# Mutating a helical minibinder against a Streptomyces membrane protein

A surface made mostly of hydrophobic helices offers a binder few charges or hydrogen bonds to steer by, and one greasy patch can look much like another. This site on an integral membrane protein from Streptomyces posed that problem for a 66-residue minibinder. Nothing was tested in the lab: the structures and all effects on binding were computed by a model.

The target sequence, possibly one domain of the protein: MQASAIHGDVVLSASSSLSSEEAELRKRAAQRLLRKFDEEDAARERAAAALRRKREEEQRELAEYLKTVRRRCRRSEVLIGLVGAVAITIAYTAQSGIATVIWLIMMGVIMYYSWWPRWKVLRDAHVGRTITVPLDRKKW

The starting binder: SELKEIKEMFESNYKGAQKFLEKMAEEGGPEAAEEAAKDIAALEKMYEAASKILDFAIEEEEAEEQ

Modelled complex:
């Protein structure tokens, strides 16, 4: 009856307990080891994902930088051309060669500080050279 | 902004050129003074036109940033 079934379970449990206790300890040790490996694998995957996100963000930042540089380079070309054409027209009607020369020098200074650095970045990107994106967006 | 820095460079260069021509007029006598006055007037018109163009570009840049 209930006592006999429990007694039979106790006897089998005692004998099985010696062999079963060793098996249980080995099972628990194996499970801890597997969990450790799973945790290490998960950590490596998170580190790899973080690296990929960082590289993707760097590529997006580079693309945005070059787009901004291209837009501002074109703006400088338009401004230089427009200001230059107006100034030459005024110099011609006033018949002042000295004013024309002074103005050309001033335009050359502006080209050197505004247009040339951006054109150089675009040229270097076109030929495949490494581009360093400035941290300060105002220098873009 | 870069455009404002460019405008400041134009203003500084214009003032320097005006001062240079004024000094040439003072040192060169009546005929040099008359030529310098013509050159100064031409430079002033060039600077006024350039300033308007730069102001338009600055206003356009500020509108894009909003």

Each candidate was made from the working design, meaning the best one so far. All mutations were in the binder, and residues numbered above 66 belong to the target.

## Leu21Ile, Asp39Met, Ala42Leu and Glu64Pro

In the starting binder, Leu21 rested on the target's Ile102, Asp39 hydrogen-bonded to Ser96, and Glu64 formed a salt bridge with Arg71. Ala42 grazed Ile90, Ala94, Ser96 and Ala99. Mutating all four was predicted to weaken binding sharply. No reliable pose emerged, so the cause stayed unclear.

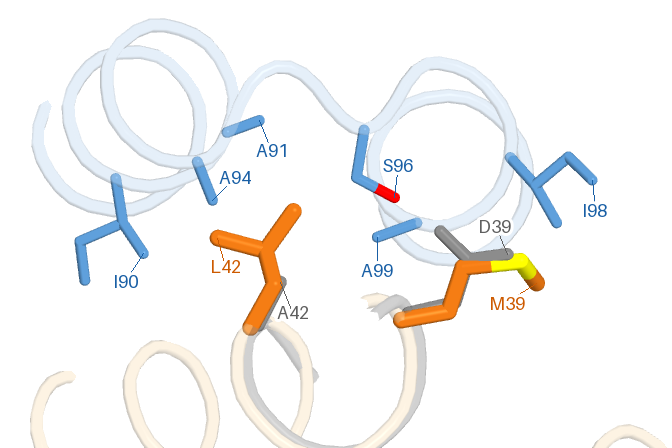
Asp39Met and Ala42Leu laid onto the earlier pose near Ala94, Ser96 and Ala99, with old side chains gray, new ones orange and target residues blue. The close-ups each come from a single predicted structure, whose polar contacts are dashed; a bond that most other predictions lack is treated as absent in the text.

## Met46Pro

Met46 nestled among the target's Ala87, Ile90, Ala91, Ala99 and Trp103. Proline here was predicted to weaken binding. It kept only Ile90 and Trp103, probably because its short ring lacked methionine's reach, and it may also have strained the binder's second helix.

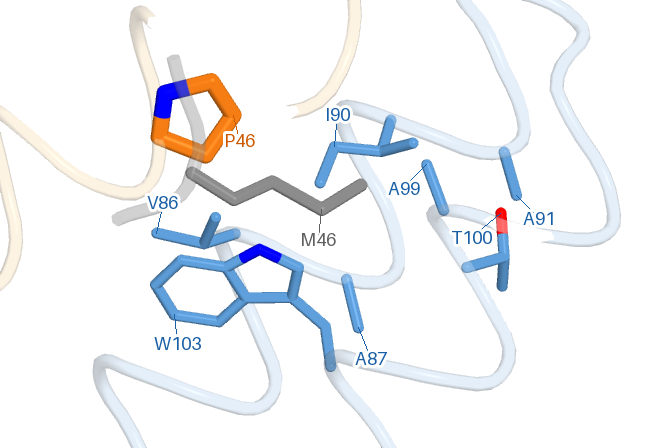
Met46Pro beside the target's Ala87, Ile90, Ala91, Ala99 and Trp103.

## Ala42Val

Ala42, with its light touch on the target around Ala94, was next mutated alone. Valine was predicted to strengthen binding and entered the working design. It packed against Ala91, Ala94, Ser96 and Ala99, suggesting that its two extra methyl groups filled space left by these small residues.

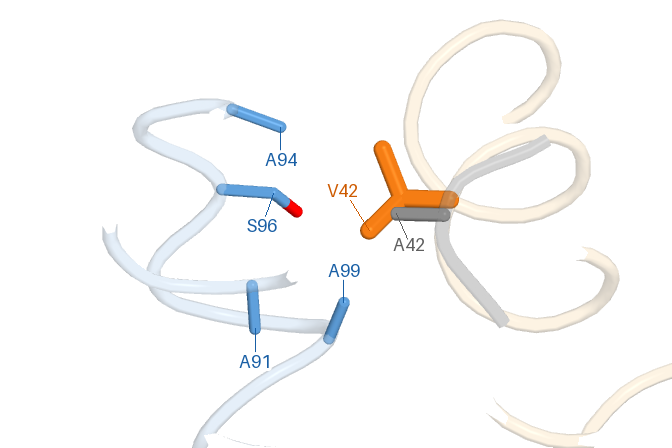
Ala42Val among the target's Ala91, Ala94, Ser96 and Ala99.

## Val42Pro

The new valine, seated against those small residues, was then exchanged for proline. Predicted binding weakened greatly, and valine stayed. Proline held on to Ala94 alone. Besides packing less, it could not donate a backbone hydrogen bond, which may have unsettled the helix.

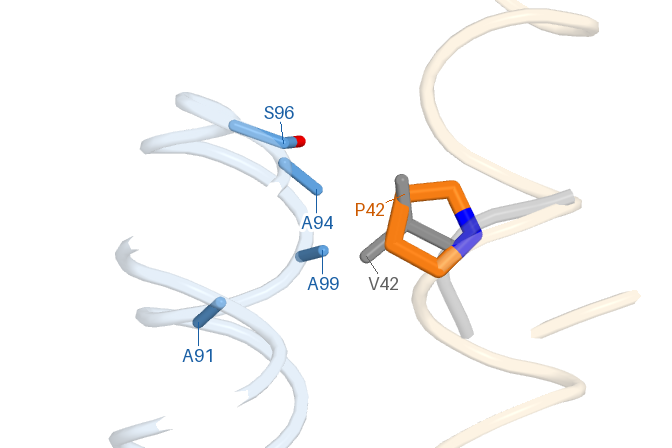
Val42Pro facing the target's Ala91, Ala94, Ser96 and Ala99.

## Leu3Tyr and Leu21Phe

Leu3 lay against the target's Arg75 and Leu79, and Leu21 against Ile102. Making both aromatic was predicted to weaken binding severely. The candidate could not be placed with confidence. Either ring might have been too bulky, but there were no dependable contacts to confirm it.

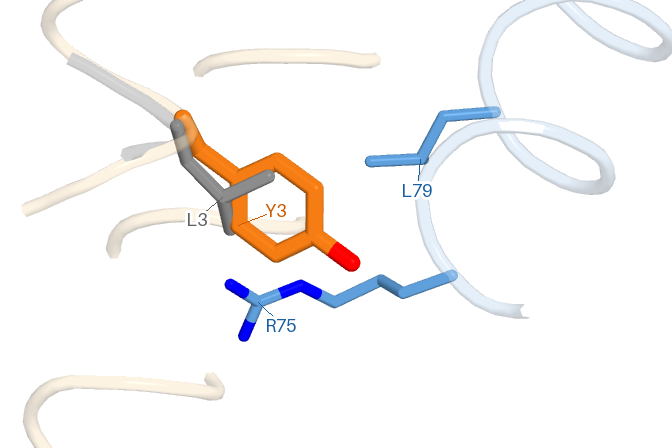
Leu3Tyr near the target's Arg75 and Leu79.

## Asn13Met

The polar Asn13 leaned on the target's Met106. Methionine left predicted binding about the same and was not kept. It reached Val109 and Ile110 as well as Met106, but contacts elsewhere slipped, including Val42 with Ala91, perhaps cancelling the gain.

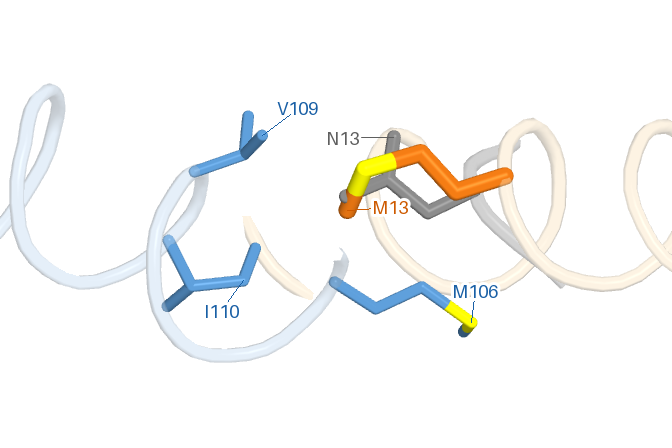
Asn13Met alongside the target's Met106, Val109 and Ile110.

## Phe10Ile

Phe10 sat among the target's Val83, Trp103, Met107 and Ile110. Isoleucine was predicted to weaken binding by a large margin. It touched only Met106 and Ile110, and the binder's Leu21 lost Ile102. A shorter side chain that branches near the backbone probably could not reach Trp103, however hydrophobic it was.

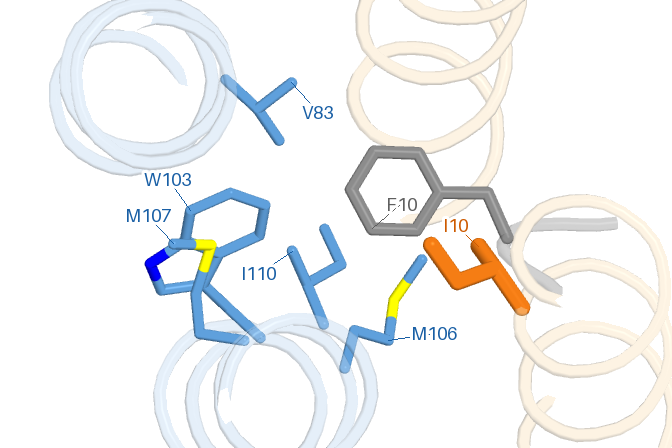
Phe10Ile with the target's Val83, Trp103, Met106, Met107 and Ile110.

## Leu21Val and Asp39Ala

Leu21 contacted the target's Ile102, while Asp39 hydrogen-bonded to Ser96 and rested on Ile98. Shortening both was predicted to weaken binding. Val21 only brushed Ile98 and Ile102, and Ala39 kept Ile98 but lost the hydrogen bond. Either loss could have been responsible.

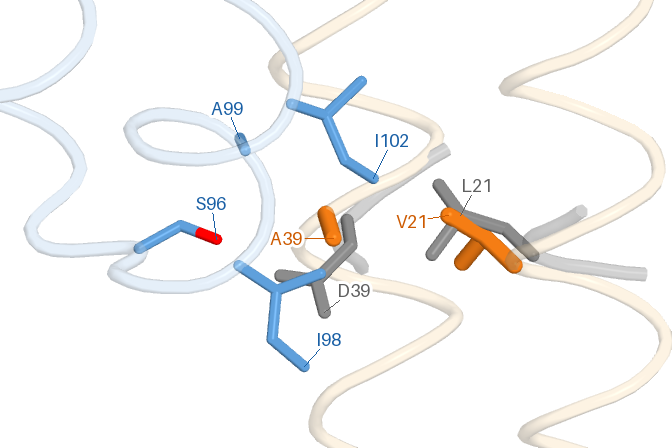
Asp39Ala and Leu21Val near the target's Ser96, Ile98 and Ile102.

## Leu3Gly and Asp39His

This candidate removed the Leu3 side chain from the target's Arg75 and Leu79, and replaced Asp39 at Ser96 and Ile98. The pair was predicted to strengthen binding, and both mutations joined Val42 in the working design.

His39 kept the hydrogen bond to Ser96 while packing against both Ser96 and Ile98, as a polar ring can. Gly3 hardly met Leu79, but the binder's Ile6 now did, Glu2 settled against Arg75, and Glu5 gained a salt bridge with Arg118. The benefit could have come from either mutation or both.

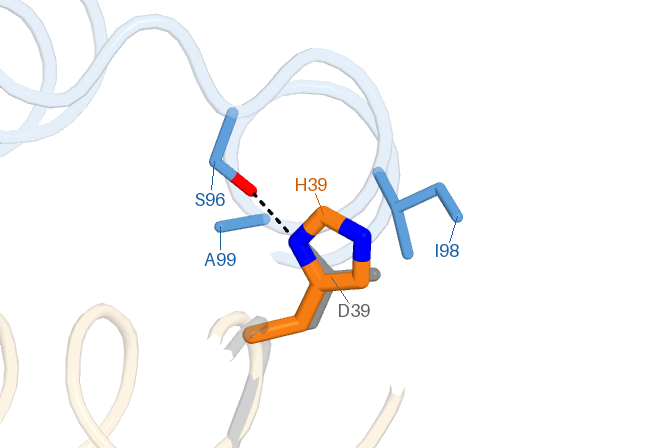
Asp39His beside the target's Ser96, Ile98 and Ala99.

## Lys45Arg

Lys45 only skimmed the target's Ile90. With arginine, predicted binding was essentially unchanged, so lysine stayed. Arg45 made fuller contact with Ile90, but that extra packing apparently counted for little.

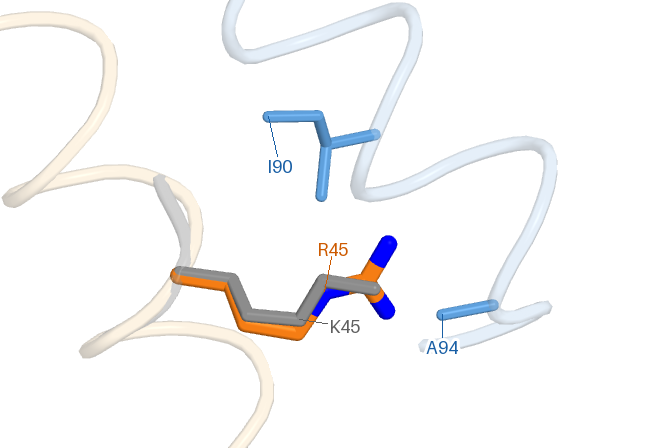
Lys45Arg near the target's Ile90 and Ala94.

## Glu5Trp and Met46Trp

Glu5 paired with the target's Arg118, and Met46 occupied the space around Ala87, Ile90 and Trp103. Two tryptophans were predicted to weaken binding drastically. No trustworthy pose was found. Removing the charge and crowding the methionine's niche were both plausible causes.

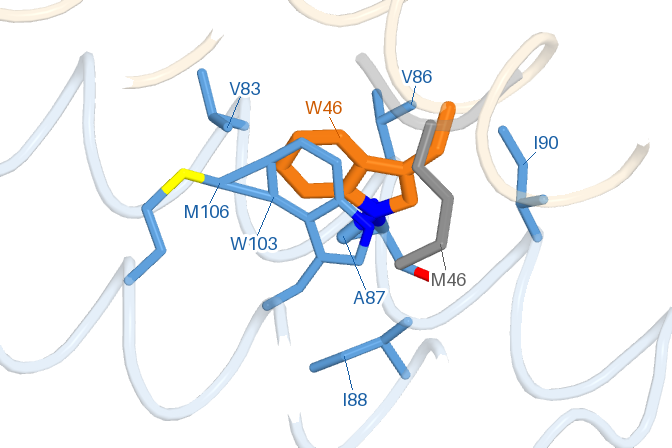
Met46Trp with the target's Val83, Ala87, Ile90 and Trp103.

## Ala17Phe

Ala17 made glancing contact with the target's Ile102 and Met106. Phenylalanine made little difference to predicted binding and was not adopted. Its ring lay against Ile102, Ile105 and Met106, so the contacts did not explain the lack of gain.

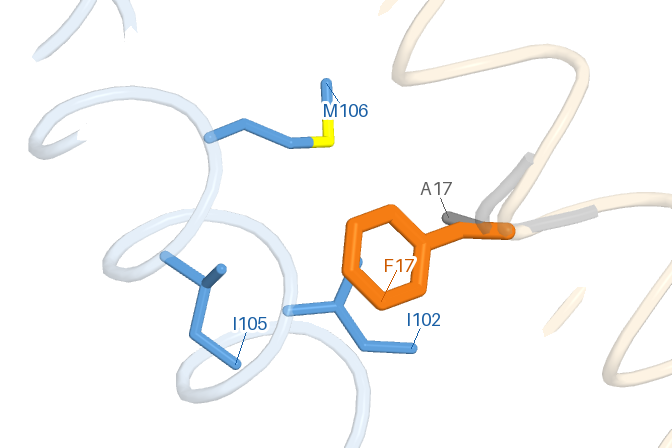
Ala17Phe beside the target's Ile102, Ile105 and Met106.

## Glu5Leu and Leu43Gly

Glu5 held its salt bridge with the target's Arg118, and Leu43 pressed on Ile102 and Trp103. Together, these mutations were predicted to weaken binding greatly. Leu5 found no stable partner, and Gly43 scarcely reached Trp103. The lost charge pair, the lost packing and glycine's flexibility may each have contributed.

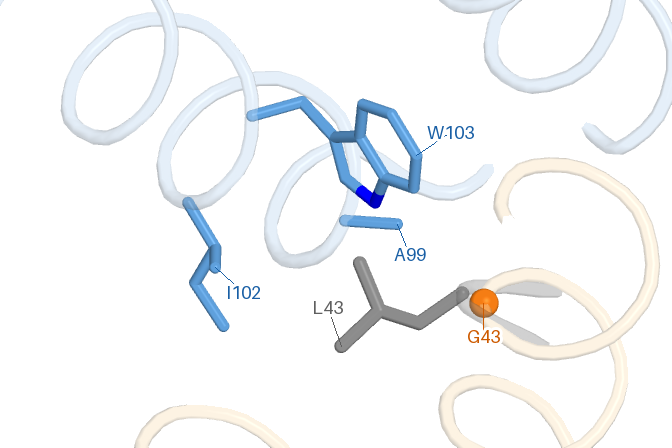
Leu43Gly opposite the target's Ala99, Ile102 and Trp103.

## Ile6Tyr, Met9Ile, Asn13Gln and Leu21Tyr

Along the binder's first helix, Ile6 touched Leu79 and Ile110, Met9 touched Ile110 and Ser114, Asn13 met Met106, and Leu21 met Ile102. Predicted binding weakened steeply when all four changed.

The binder shifted. Tyr6 lay on Val109 and Ile110 and hydrogen-bonded to Ser114, Ile9 moved to Met106, Gln13 moved to Ile102, and Tyr21 grazed Ser96 and Ile98. Glu64 gained salt bridges while Glu5 lost its own. The bulky tyrosines may have pushed the helix out of place.

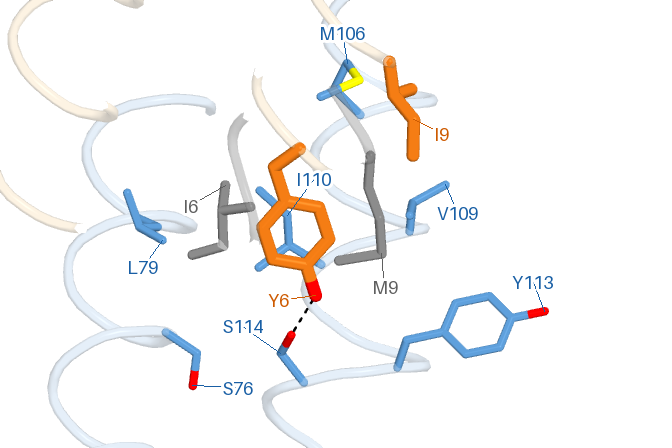
Ile6Tyr and Met9Ile near the target's Leu79, Met106, Ile110 and Ser114.

## Phe10Met, Asn13Leu, Gly16Pro and Lys45Ala

In the working design, Phe10 contacted the target's Trp103, Met106, Met107 and Ile110, and Asn13 contacted Met106. Gly16 had no lasting partner, and Lys45 skimmed Ile90. This combination was predicted to strengthen binding, and all four mutations were carried forward.

Met10 retained Ile110 and also Trp103, which isoleucine had lost. Leu13 spanned Met106, Val109 and Ile110, and the binder's Ile6 gained Ile80. Pro16 and Ala45 added no contacts. A better hydrophobic fit along the first helix was a plausible reason, but no single mutation could be credited, especially as Met13 had reached the same patch without benefit.

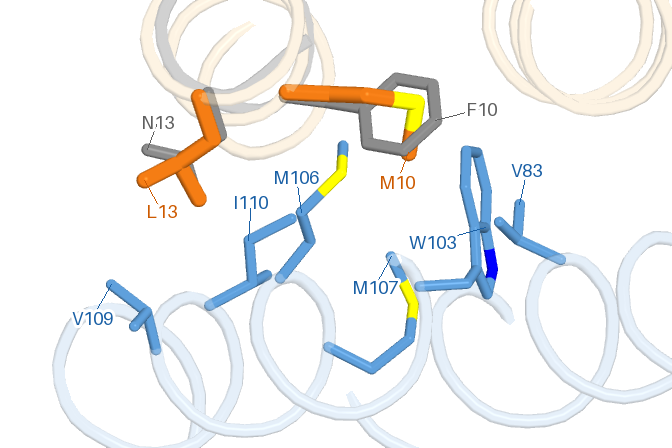
Phe10Met and Asn13Leu against the target's Trp103, Met106, Val109 and Ile110.

## Ala50Ser

Ala50 was tucked against the target's Val83 and Trp103. Serine was predicted to leave binding much as it was, and alanine stayed. Ser50 kept both contacts, suggesting that its hydroxyl fitted but had little to gain there.

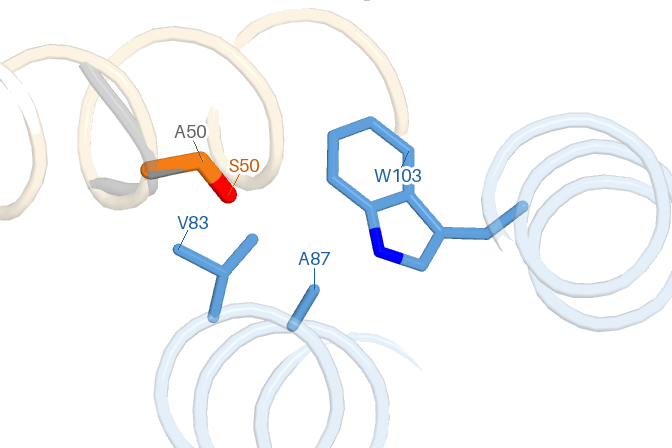
Ala50Ser beside the target's Val83, Ala87 and Trp103.

## The resulting design

The best design overall carried Leu3Gly, Phe10Met, Asn13Leu, Gly16Pro, Asp39His, Ala42Val and Lys45Ala. It was predicted to bind far more strongly than the starting binder, and its interface was modelled with confidence.

Its sequence: SEGKEIKEMMESLYKPAQKFLEKMAEEGGPEAAEEAAKHIAVLEAMYEAASKILDFAIEEEEAEEQ

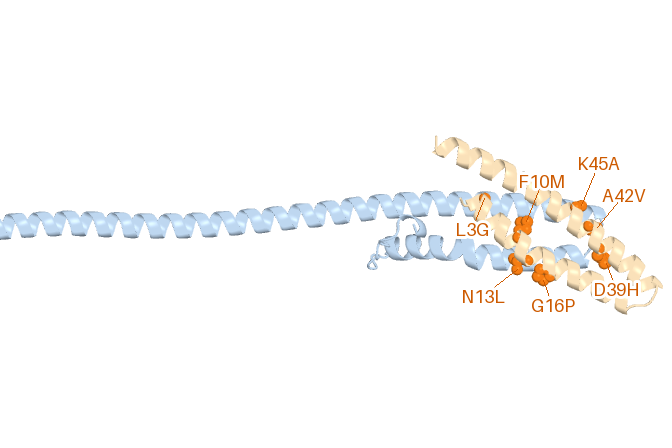
The whole final complex, with the target pale blue, the binder pale orange and side chains that differ from the start as orange spheres.

## What this target wants from a binder

The predictions favored a hydrophobic face with side chains sized to their surroundings. On the binder's second helix, that meant valine at 42 against the target's small residues, the only gain traced to a single mutation. Leu43, a flexible Met46 and a small residue at 50 gathered around the target's Trp103, with Ile53 extending the face. On the first helix, Ile6, Met9, Met10 and Leu13 surrounded the target's Ile110, and position 10 appeared to need enough length to reach Trp103.

The favored design also had polar contacts at the margins: His39 hydrogen-bonded to the target's Ser96, while Glu2, Glu5 and Glu64 paired with its arginines.

The predictions argued against proline at 42 or 46, though it was tolerated at 16, which had no steady target contact, and against isoleucine at 10. Replacing Leu21 or Glu5, stripping Leu43 and putting large aromatics at 3, 6 or 46 looked risky too, but were seen only alongside other mutations. Extra contact at 17 or 45 brought no predicted gain, so where a side chain fitted seemed to matter more than how much it touched.